# Fitting an antibody to a KTSC domain

The surface this antibody covers belongs to a bacterial KTSC domain-containing protein. It runs along a short helix, through the loop that follows and onto a neighboring strand, with two more loops at one edge.

Target sequence: MERSPVSSSNVESVGYDEDSETLEVEFKNGTLYQYFDVPQSAFNGLVNADSVGGYLAENIKGVYRYSRV

Starting antibody Fv: VH: QVQLQQSGPGLVKPSQTLSLTCGISGDSITAPYVWWNWLRQSPSRGLEWLGRTFTAYEPENDYAVSMKSRITINPDTSRNQFSLQLNSVTPEDTAVYYCARQIRDGSSGPGWAADVWGRGTLVTVSS VL: QSVLTQPPSASGTPGQRVTISCSGSSSITGENDVNWYQQVPGKPPKLLIYYNNQRPSGVSDRFSGSKSGTSASLAISGLQSEDEADYYCEALDGDLEEYVFGGGTKLTVL

Predicted structure:
């Protein structure tokens, strides 16, 4: 999945696949996570947030099911 | 109702590892929409969030920036508990340590709040 | 060092209304909701208000919360002696991506 770099204390890059509704997050510690059933509106909220890592912590983590890649 | 039972030693020597355990009753450590947290409180630093774990799937952990190099939070799903390990302690780590459940009320908005707290464990770091 | 600023103390007499402020930055209290906790001496914190203005079940409607801009406020109406406690605000710090607490406000009921 193609990812774009972001400015964050914990996140290196994020990517989204509309067809599968899968958000992919690369963390600065080298881990990679896929979050499933993430609506386009949540991805748009993430990339437009003043703090990508803050939005992730409040609105994505613990909300959508995921797998470590 | 949900209750959190803390255990662990109250005295730790400098440079050693602080280790505490939080047992959960009335809820499951693998519950969705729930984070399990460690915090601490001292007169000099006030209330500090240390980190949290989410274990509905493979564990996902968040740690405070100042703690990342020394902290580990380990869920134990078979015992319905989670532990705190803090390495290389100094007297500045002396505090009352709390575990807490953090929940989301999705009908009221985004975000998380700590609705159930353990009773606290005083840990003194001293020779 | 708290990035959420609260007055260190507040006081009132029974029956009065008292407010406690909590000020942060745009990346903290501006963009994120504020929770409030009550701590009676010798006990753990108790959730009092979440998401700026929501009361958990079992919390008296004498307690209310609000937020305007980057400043949050806890209001206690009909002040009672059992309201004497420490009060803490909490929010996510968007820059550090971690939860932070205010320094606390010691409320005395005169």
């Amino acid at each position: 999945m193609e990812r774009s770099p972001v400015s964050s204390s914990n996140v290196e890059s994020v990517g989204y696949d509309e067809d599968s509704e899968t958000l992919e997050v690369e963390f600065k510690n080298g881990t990679l996570y896929q979050y499933f059933d993430v609506p386009q509106s949540a991805f748009n909220g993430l990339v437009n947030a003043d703090s990508v890592g803050g939005y992730l912590a409040e609105n994505i983590k613990g909300v959508y099911r995921y797998s470590r890649v | 109702q949900v209750q959190l039972q803390q255990s662990g030693p109250g005295l730790v020597k400098p440079s050693q590892t602080l280790s505490l355990t939080c047992g959960i009753s009335g809820d499951s450590i693998t519950a969705p929409y729930v984070w399990w947290n460690w915090l601490r409180q001292s007169p000099s630093r006030g209330l500090e969030w240390l980190g949290r774990t989410f274990t509905a799937y493979e564990p996902e952990n968040d740690y405070a920036v100042s703690m990342k190099s020394r902290i580990t939070i380990n869920p134990d799903t078979s015992r319905n508990q989670f532990s705190l390990q803090l390495n290389s302690v100094t007297p500045e780590d002396t505090a009352v340590y709390y575990c807490a459940r953090q929940i989301r009320d999705g009908s009221s908005g985004p975000g998380w709040a700590a609705d159930v707290w353990g009773r606290g464990t005083l840990v003194t770091v001293s020779s | 060092q708290s990035v959420l600023t609260q007055p260190p103390s507040a006081s009132g007499t029974p029956g009065q209304r008292v407010t406690i402020s909590c000020s942060g930055s745009s990346s903290i209290t501006g963009e994120n909701d504020v929770n409030w906790y009550q701590q009676v001496p010798g006990k753990p914190p108790k959730l009092l208000i979440y998401y700026n203005n929501q009361r958990p079940s079992g919390v008296s409607d004498r307690f209310s919360g609000s937020k305007s801009g980057t400043s949050a406020s806890l209001a206690i109406s009909g002040l009672q002696s059992e309201d004497e406690a420490d009060y803490y605000c909490e929010a996510l710090d968007g820059d550090l991506e971690e939860y932070v607490f205010g320094g606390g406000t010691k409320l005395t009921v005169l």

Numbering is sequential along each chain. Antibody residues carry a VH or VL label, and all others belong to the target. Every structure and binding outcome here comes from computer models of the complex, with nothing measured. Each round alters the incumbent, the best design so far.

## Round 1: VH 110, 111 and 112

Under three VH substitutions, proline 110 to leucine, glycine 111 to histidine and tryptophan 112 to methionine, predicted affinity falls sharply. The model cannot place the variant reliably. In the incumbent, VH Pro110 and Gly111 only graze the target, while VH Trp112 packs against Glu58 and Gly62 and hydrogen-bonds to the Ala57 backbone. Losing that ring is a plausible cause, though it is not tested alone.

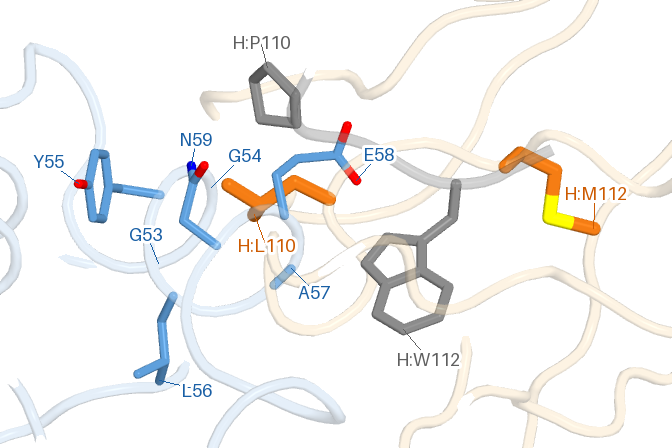
VH Trp112Met and Pro110Leu overlaid on the incumbent's pose near Gly53 to Asn59, with old side chains gray, new ones orange and target residues blue. These views use one predicted model apiece and draw its polar contacts as dashes; the description keeps to bonds found in a majority of the models.

## Round 2: VH 59

Bearing VH proline 59 to lysine, the antibody is predicted to bind far less strongly, with no dependable pose. The proline only brushes the target's Tyr33 and Tyr66, so contacts explain little. Its rigid ring may help shape CDR-H2.

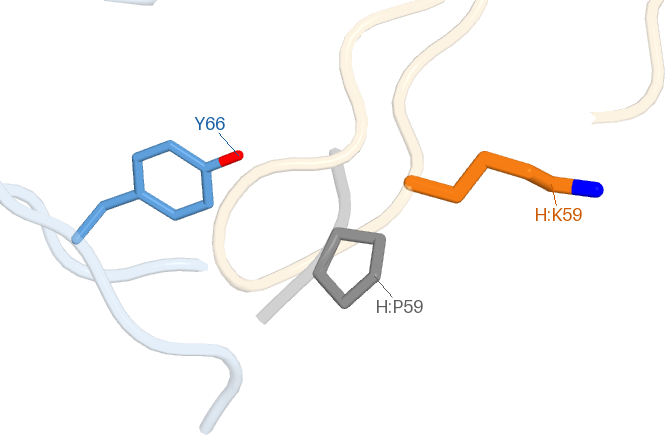
VH Pro59Lys beside the target's Tyr66.

## Round 3: VH 33, VL 94 and VL 99

VH tyrosine 33 to asparagine, VL glycine 94 to aspartate and VL tyrosine 99 to phenylalanine, placed together in the incumbent, shift predicted binding steeply downward. The complex becomes uncertain. Originally, VH Tyr33 rests on Val63, the VL Gly94 backbone bonds to Ser51, and VL Tyr99 hydrogen-bonds to Glu58 with a hydroxyl that phenylalanine lacks. Any of these could matter.

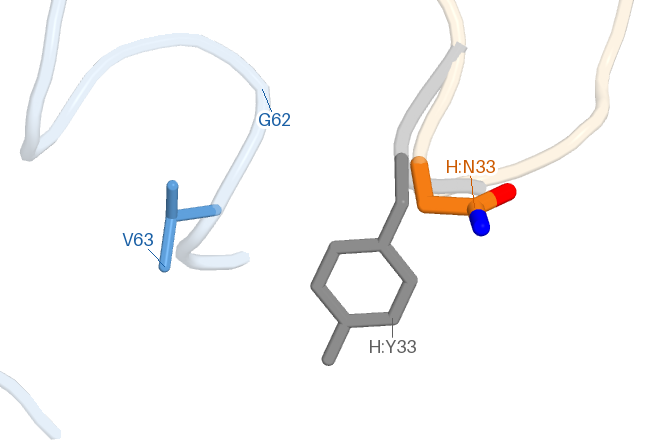
VH Tyr33Asn overlaid on the incumbent's pose near Gly62 and Val63.

## Round 4: VL 32

By the model's reckoning, the VL asparagine 32 to tryptophan variant is a stronger binder than the incumbent. Asparagine hardly reaches Glu58, whereas tryptophan lies against Gly54, Tyr55 and Glu58. With no side chain, Gly54 leaves room on the helix for a flat ring. That coverage probably outweighs the contact VL Leu92 loses with Ala57. The variant becomes the incumbent.

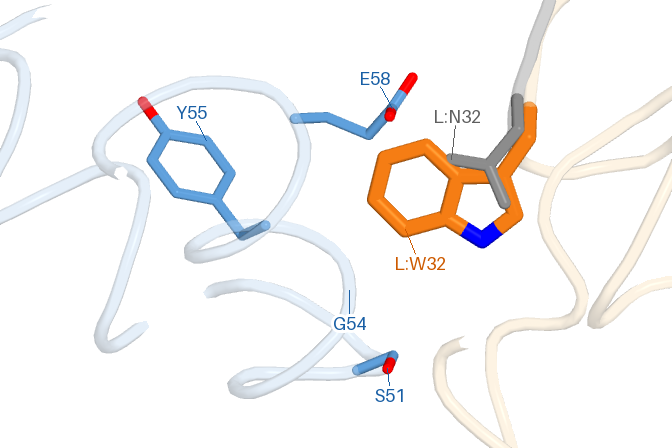
VL Asn32Trp with Ser51, Gly54, Tyr55 and Glu58.

## Round 5: VH 59, VH 104 and VL 94

The antibody is altered by VH proline 59 to valine, VH arginine 104 to asparagine and VL glycine 94 to proline. Its modeled grip is greatly loosened, and its position is unresolved. VH Arg104 normally bonds to the Glu58 backbone and leans on Val63, a long reach for asparagine. Backbone flexibility also changes at VH 59 and at VL 94, the partner of Ser51, so the cause is ambiguous.

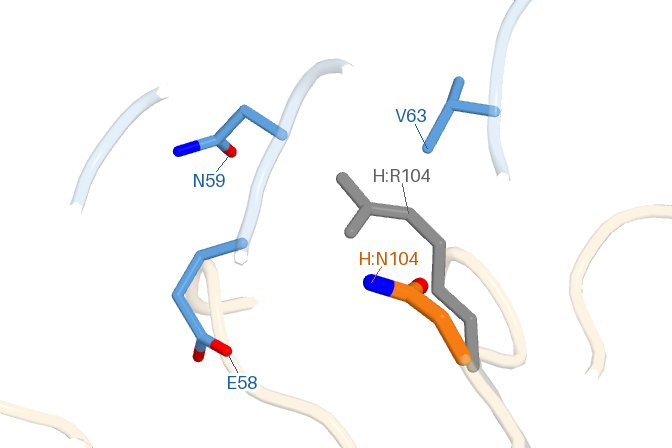
VH Arg104Asn overlaid on the incumbent's pose near Glu58, Asn59 and Val63.

## Round 6: VH 52, 57 and 58

Under VH arginine 52 to leucine, tyrosine 57 to alanine and glutamate 58 to tryptophan, computed affinity drops a long way. No convincing pose emerges. In the incumbent, VH Arg52 bonds to the Ala57 backbone, VH Tyr57 packs on Arg65 and Tyr66, and the VH Glu58 backbone bonds to Tyr66. Leucine cannot supply arginine's hydrogen bond, but the three effects are inseparable.

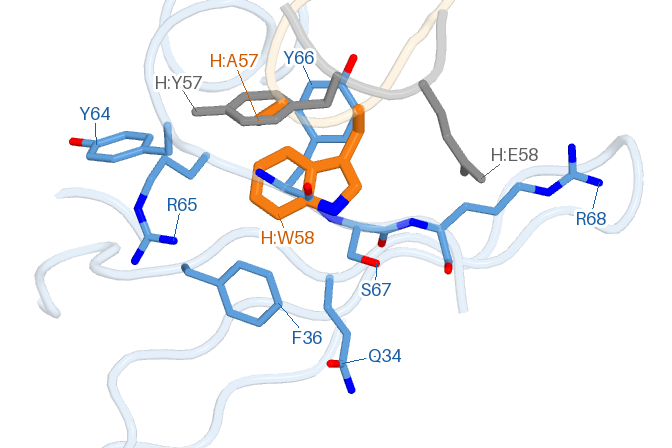
VH Glu58Trp and Tyr57Ala overlaid on the incumbent's pose near Tyr64 to Arg68.

## Round 7: VH 57, VH 110 and VL 92

Bearing VH tyrosine 57 to aspartate, VH proline 110 to serine and VL leucine 92 to glutamine, the antibody is expected to bind much more weakly. Its placement is unreliable. Polar groups replace three packing residues: VH Tyr57 on Arg65 and Tyr66, VH Pro110 on Asn59, and VL Leu92 on Gly54 and Glu58. Their individual costs are unknown.

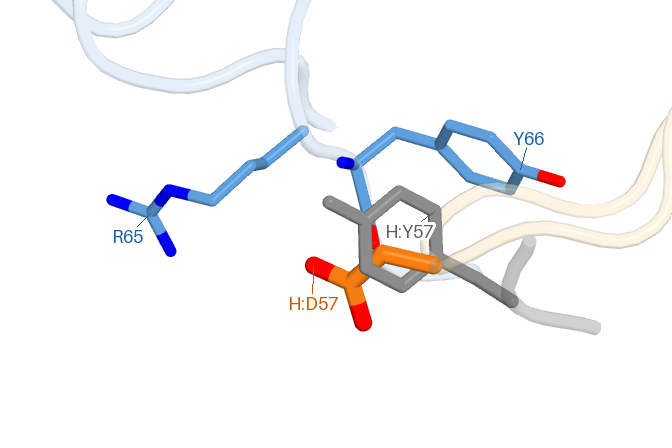
VH Tyr57Asp overlaid on the incumbent's pose near Arg65 and Tyr66.

## Round 8: VH 60, VL 32 and VL 97

VH glutamate 60 to tryptophan, VL tryptophan 32 to phenylalanine and VL glutamate 97 to asparagine together shift predicted binding very unfavorably. The antibody moves on the target. VH 60 gives up Tyr35 and Tyr66 and now packs on Asn10, Phe27, Leu56 and Lys61, while VL Phe32 only skims Glu58.

VL Asn97 keeps none of the glutamate's hydrogen bonds to Ser8, Ser9 and Asn10, and VH Lys68 and VL Asp95 also release that loop. The new packing apparently cannot repay these combined losses.

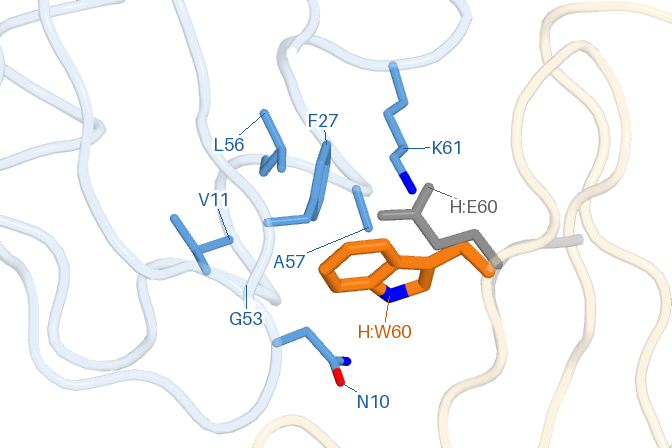
VH Glu60Trp near Asn10, Phe27, Leu56 and Lys61, with the old binder overlaid on the new pose.

## Round 9: VH 111

By the model's reckoning, the VH glycine 111 to aspartate variant is a far weaker binder, without a settled pose. The glycine sits just within reach of Glu58. Aspartate may repel that acid, or CDR-H3 may need glycine's small size and flexibility.

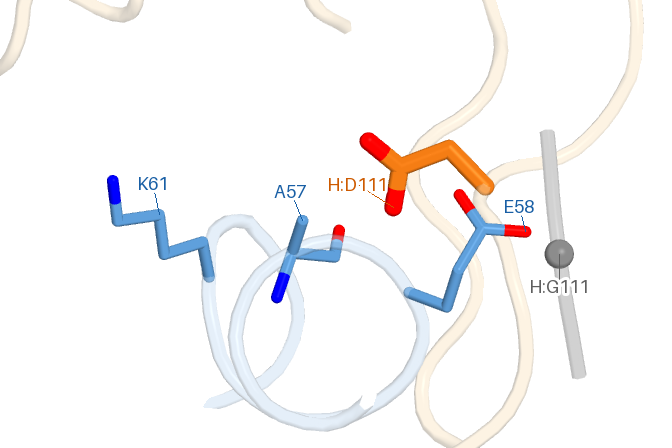
VH Gly111Asp overlaid on the incumbent's pose near Ala57, Glu58 and Lys61.

## Round 10: VH 57

The antibody is altered by VH tyrosine 57 to glycine. Its predicted grip is tightened. Packing on Arg65 and Tyr66 disappears, but the neighbors gain: the VH Ala56 backbone bonds to Tyr66, the VH Pro59 backbone bonds to the target's Tyr33, and VH Glu58 packs on Arg68.

Glycine may let CDR-H2 settle against the strands in a way other residues cannot, although alanine and aspartate were never tried here alone. This is the new incumbent.

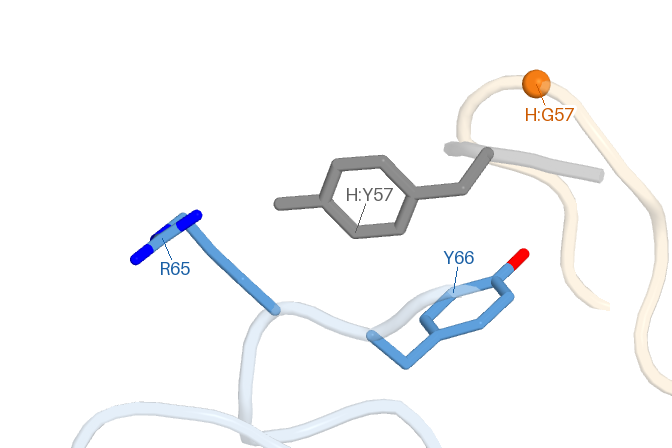
VH Tyr57Gly beside Arg65 and Tyr66.

## Round 11: VH 52, VH 60 and VL 97

Under VH arginine 52 to glutamine, VH glutamate 60 to asparagine and VL glutamate 97 to leucine, modeled affinity plunges, and the pose is left in doubt. The original residues hydrogen-bond to the Ala57 backbone, Tyr35 and the Ser8 to Asn10 loop, respectively. Leucine's side chain cannot serve that polar loop, though the two shortened VH residues may also contribute.

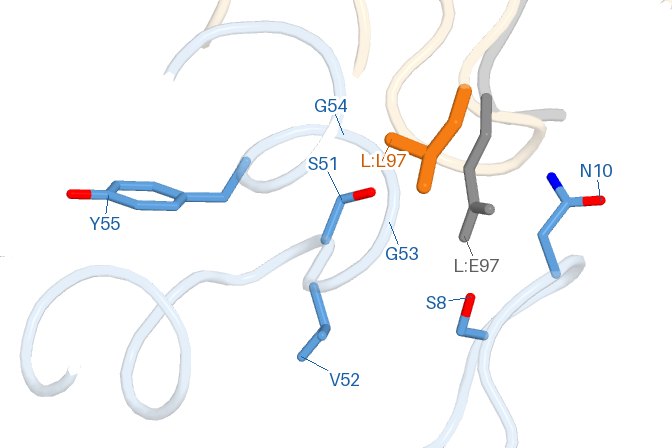
VL Glu97Leu overlaid on the incumbent's pose near Ser8, Asn10 and Ser51 to Tyr55.

## Round 12: VH 34, 60 and 110

Bearing VH valine 34 to threonine, glutamate 60 to leucine and proline 110 to glycine, the antibody is predicted to bind more strongly. VH Leu60 loses glutamate's hydrogen bond to Tyr35 but still packs on the target's Tyr33, Lys61 and Tyr66. Two rings and a lysine's hydrocarbon stem plausibly suit a nonpolar side chain.

VH 34 makes no lasting contact before or after, and VH 110 loses its faint touch on Glu58 and Asn59. Either could act through loop shape, so the credit stays with the trio. All three carry forward.

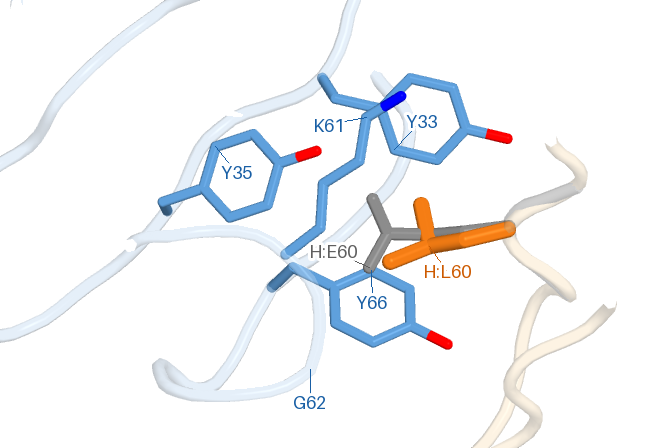
VH Glu60Leu among the target's Tyr33, Tyr35, Lys61, Gly62 and Tyr66.

## Round 13: VH 60

VH leucine 60 to tyrosine, placed in the incumbent, shifts predicted binding unfavorably. Tyrosine touches the same three residues, and VH Asp62 gains packing on Lys61, but VH Ala56 and Pro59 lose their backbone bonds to the target. The larger ring may nudge the loop off the strands.

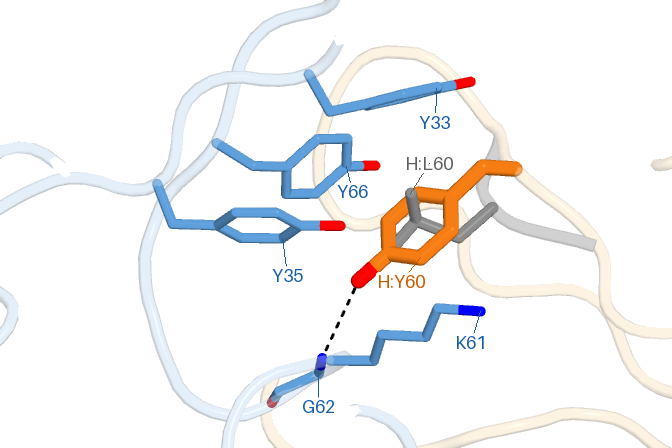
VH Leu60Tyr among the target's Tyr33, Tyr35, Lys61, Gly62 and Tyr66.

## Round 14: VL 92

By the model's reckoning, the VL leucine 92 to glycine variant is a much weaker binder. Packing on Gly54 and Glu58 vanishes, as does the VH Pro59 bond to the target's Tyr33. Removing the leucine probably leaves a gap over the helix.

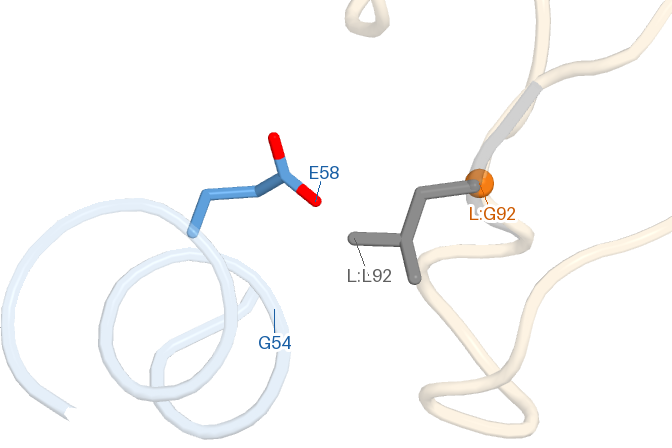
VL Leu92Gly beside Gly54 and Glu58.

## Round 15: VH 52, VL 92 and VL 94

The antibody is altered by VH arginine 52 to leucine, VL leucine 92 to isoleucine and VL glycine 94 to histidine. Its computed grip is severely loosened, with no trustworthy pose. The change removes arginine's bond to the Ala57 backbone, reshapes the side chain over Gly54 and Glu58, and adds bulk beside Ser51. No single culprit can be named.

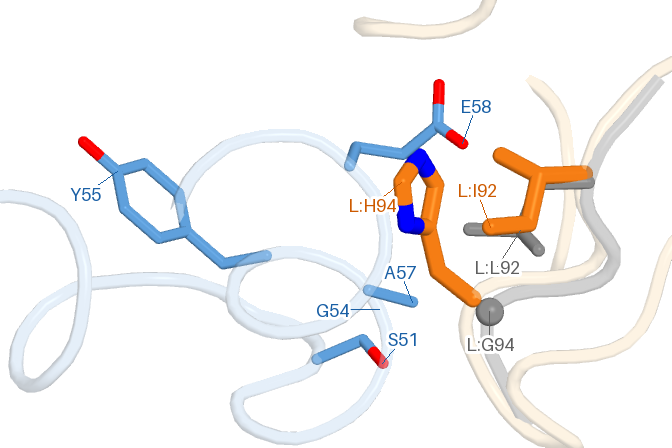
VL Leu92Ile and Gly94His overlaid on the incumbent's pose near Ser51, Gly54, Tyr55, Ala57 and Glu58.

## Round 16: VH 104

Under VH arginine 104 to serine, predicted affinity falls steeply, and the model finds no clear placement. Arginine bonds to Asn59 and the Glu58 backbone while packing on Val63. Serine, like the asparagine of round 5, is probably too short to bridge them.

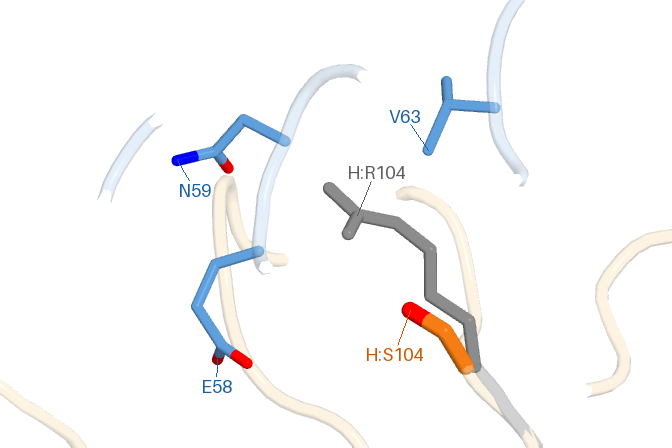
VH Arg104Ser overlaid on the incumbent's pose near Glu58, Asn59 and Val63.

## Round 17: VH 56

Bearing VH alanine 56 to serine, the antibody is predicted to bind about as strongly as before. The backbone bond to Tyr66 survives, while packing on that residue and the VH Pro59 bond to the target's Tyr33 are lost. Neither seems essential by this test. The incumbent stays.

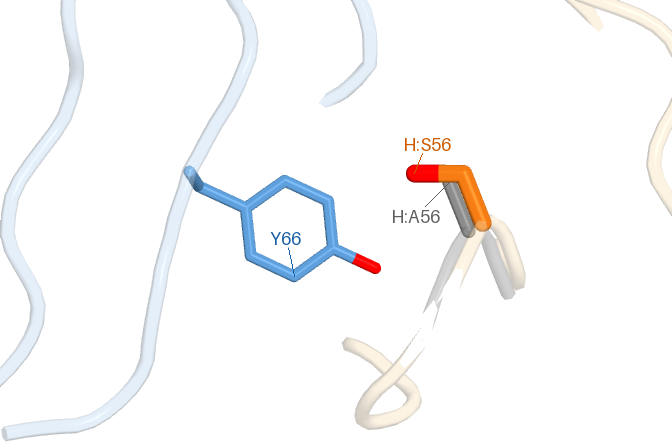
VH Ala56Ser beside Tyr66.

## The resulting antibody

The best design is the one from round 12. It carries VL Trp32 and VH Thr34, Gly57, Leu60 and Gly110. Its modeled interface is confident, and it is predicted to bind far better than the starting antibody.

Final sequence: VH: QVQLQQSGPGLVKPSQTLSLTCGISGDSITAPYTWWNWLRQSPSRGLEWLGRTFTAGEPLNDYAVSMKSRITINPDTSRNQFSLQLNSVTPEDTAVYYCARQIRDGSSGGGWAADVWGRGTLVTVSS VL: QSVLTQPPSASGTPGQRVTISCSGSSSITGEWDVNWYQQVPGKPPKLLIYYNNQRPSGVSDRFSGSKSGTSASLAISGLQSEDEADYYCEALDGDLEEYVFGGGTKLTVL

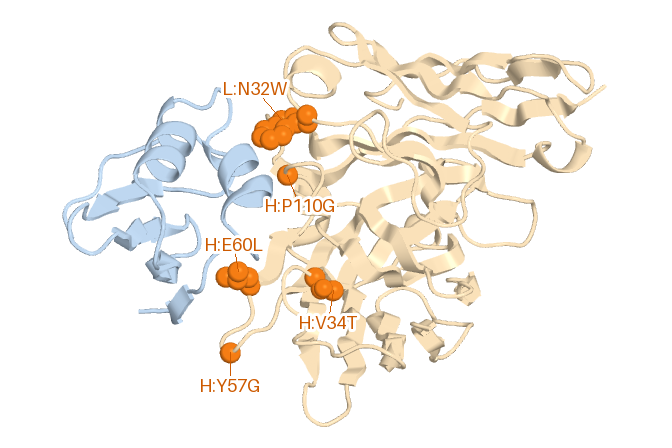
The final complex, with the target pale blue, the antibody pale orange and the changed side chains as orange spheres.

## What this target wants

Over the helix at Gly54 and Glu58, the predictions favor broad packing from tryptophan at VL 32 and leucine at VL 92. At the helix's end they favor the long hydrogen-bond donor VH Arg104. Against the strands they favor glycine at VH 57, with backbone bonds to Tyr66 from its neighbors, and leucine over tyrosine at VH 60. Alanine or serine will do at VH 56.

Other contacts look worth keeping, though they were changed only in groups: VH Arg52 and Trp112 on the helix, the VH Tyr33 ring on Val63, the VL Tyr99 hydroxyl on Glu58, VL Gly94 at Ser51, and VL Glu97 hydrogen-bonding to the Ser8 to Asn10 loop.

The models argue against shortening VH Arg104, stripping VL Leu92, or putting lysine at VH 59 or aspartate at VH 111. Those last two positions make little contact in the starting design, yet each substitution carries a large predicted cost.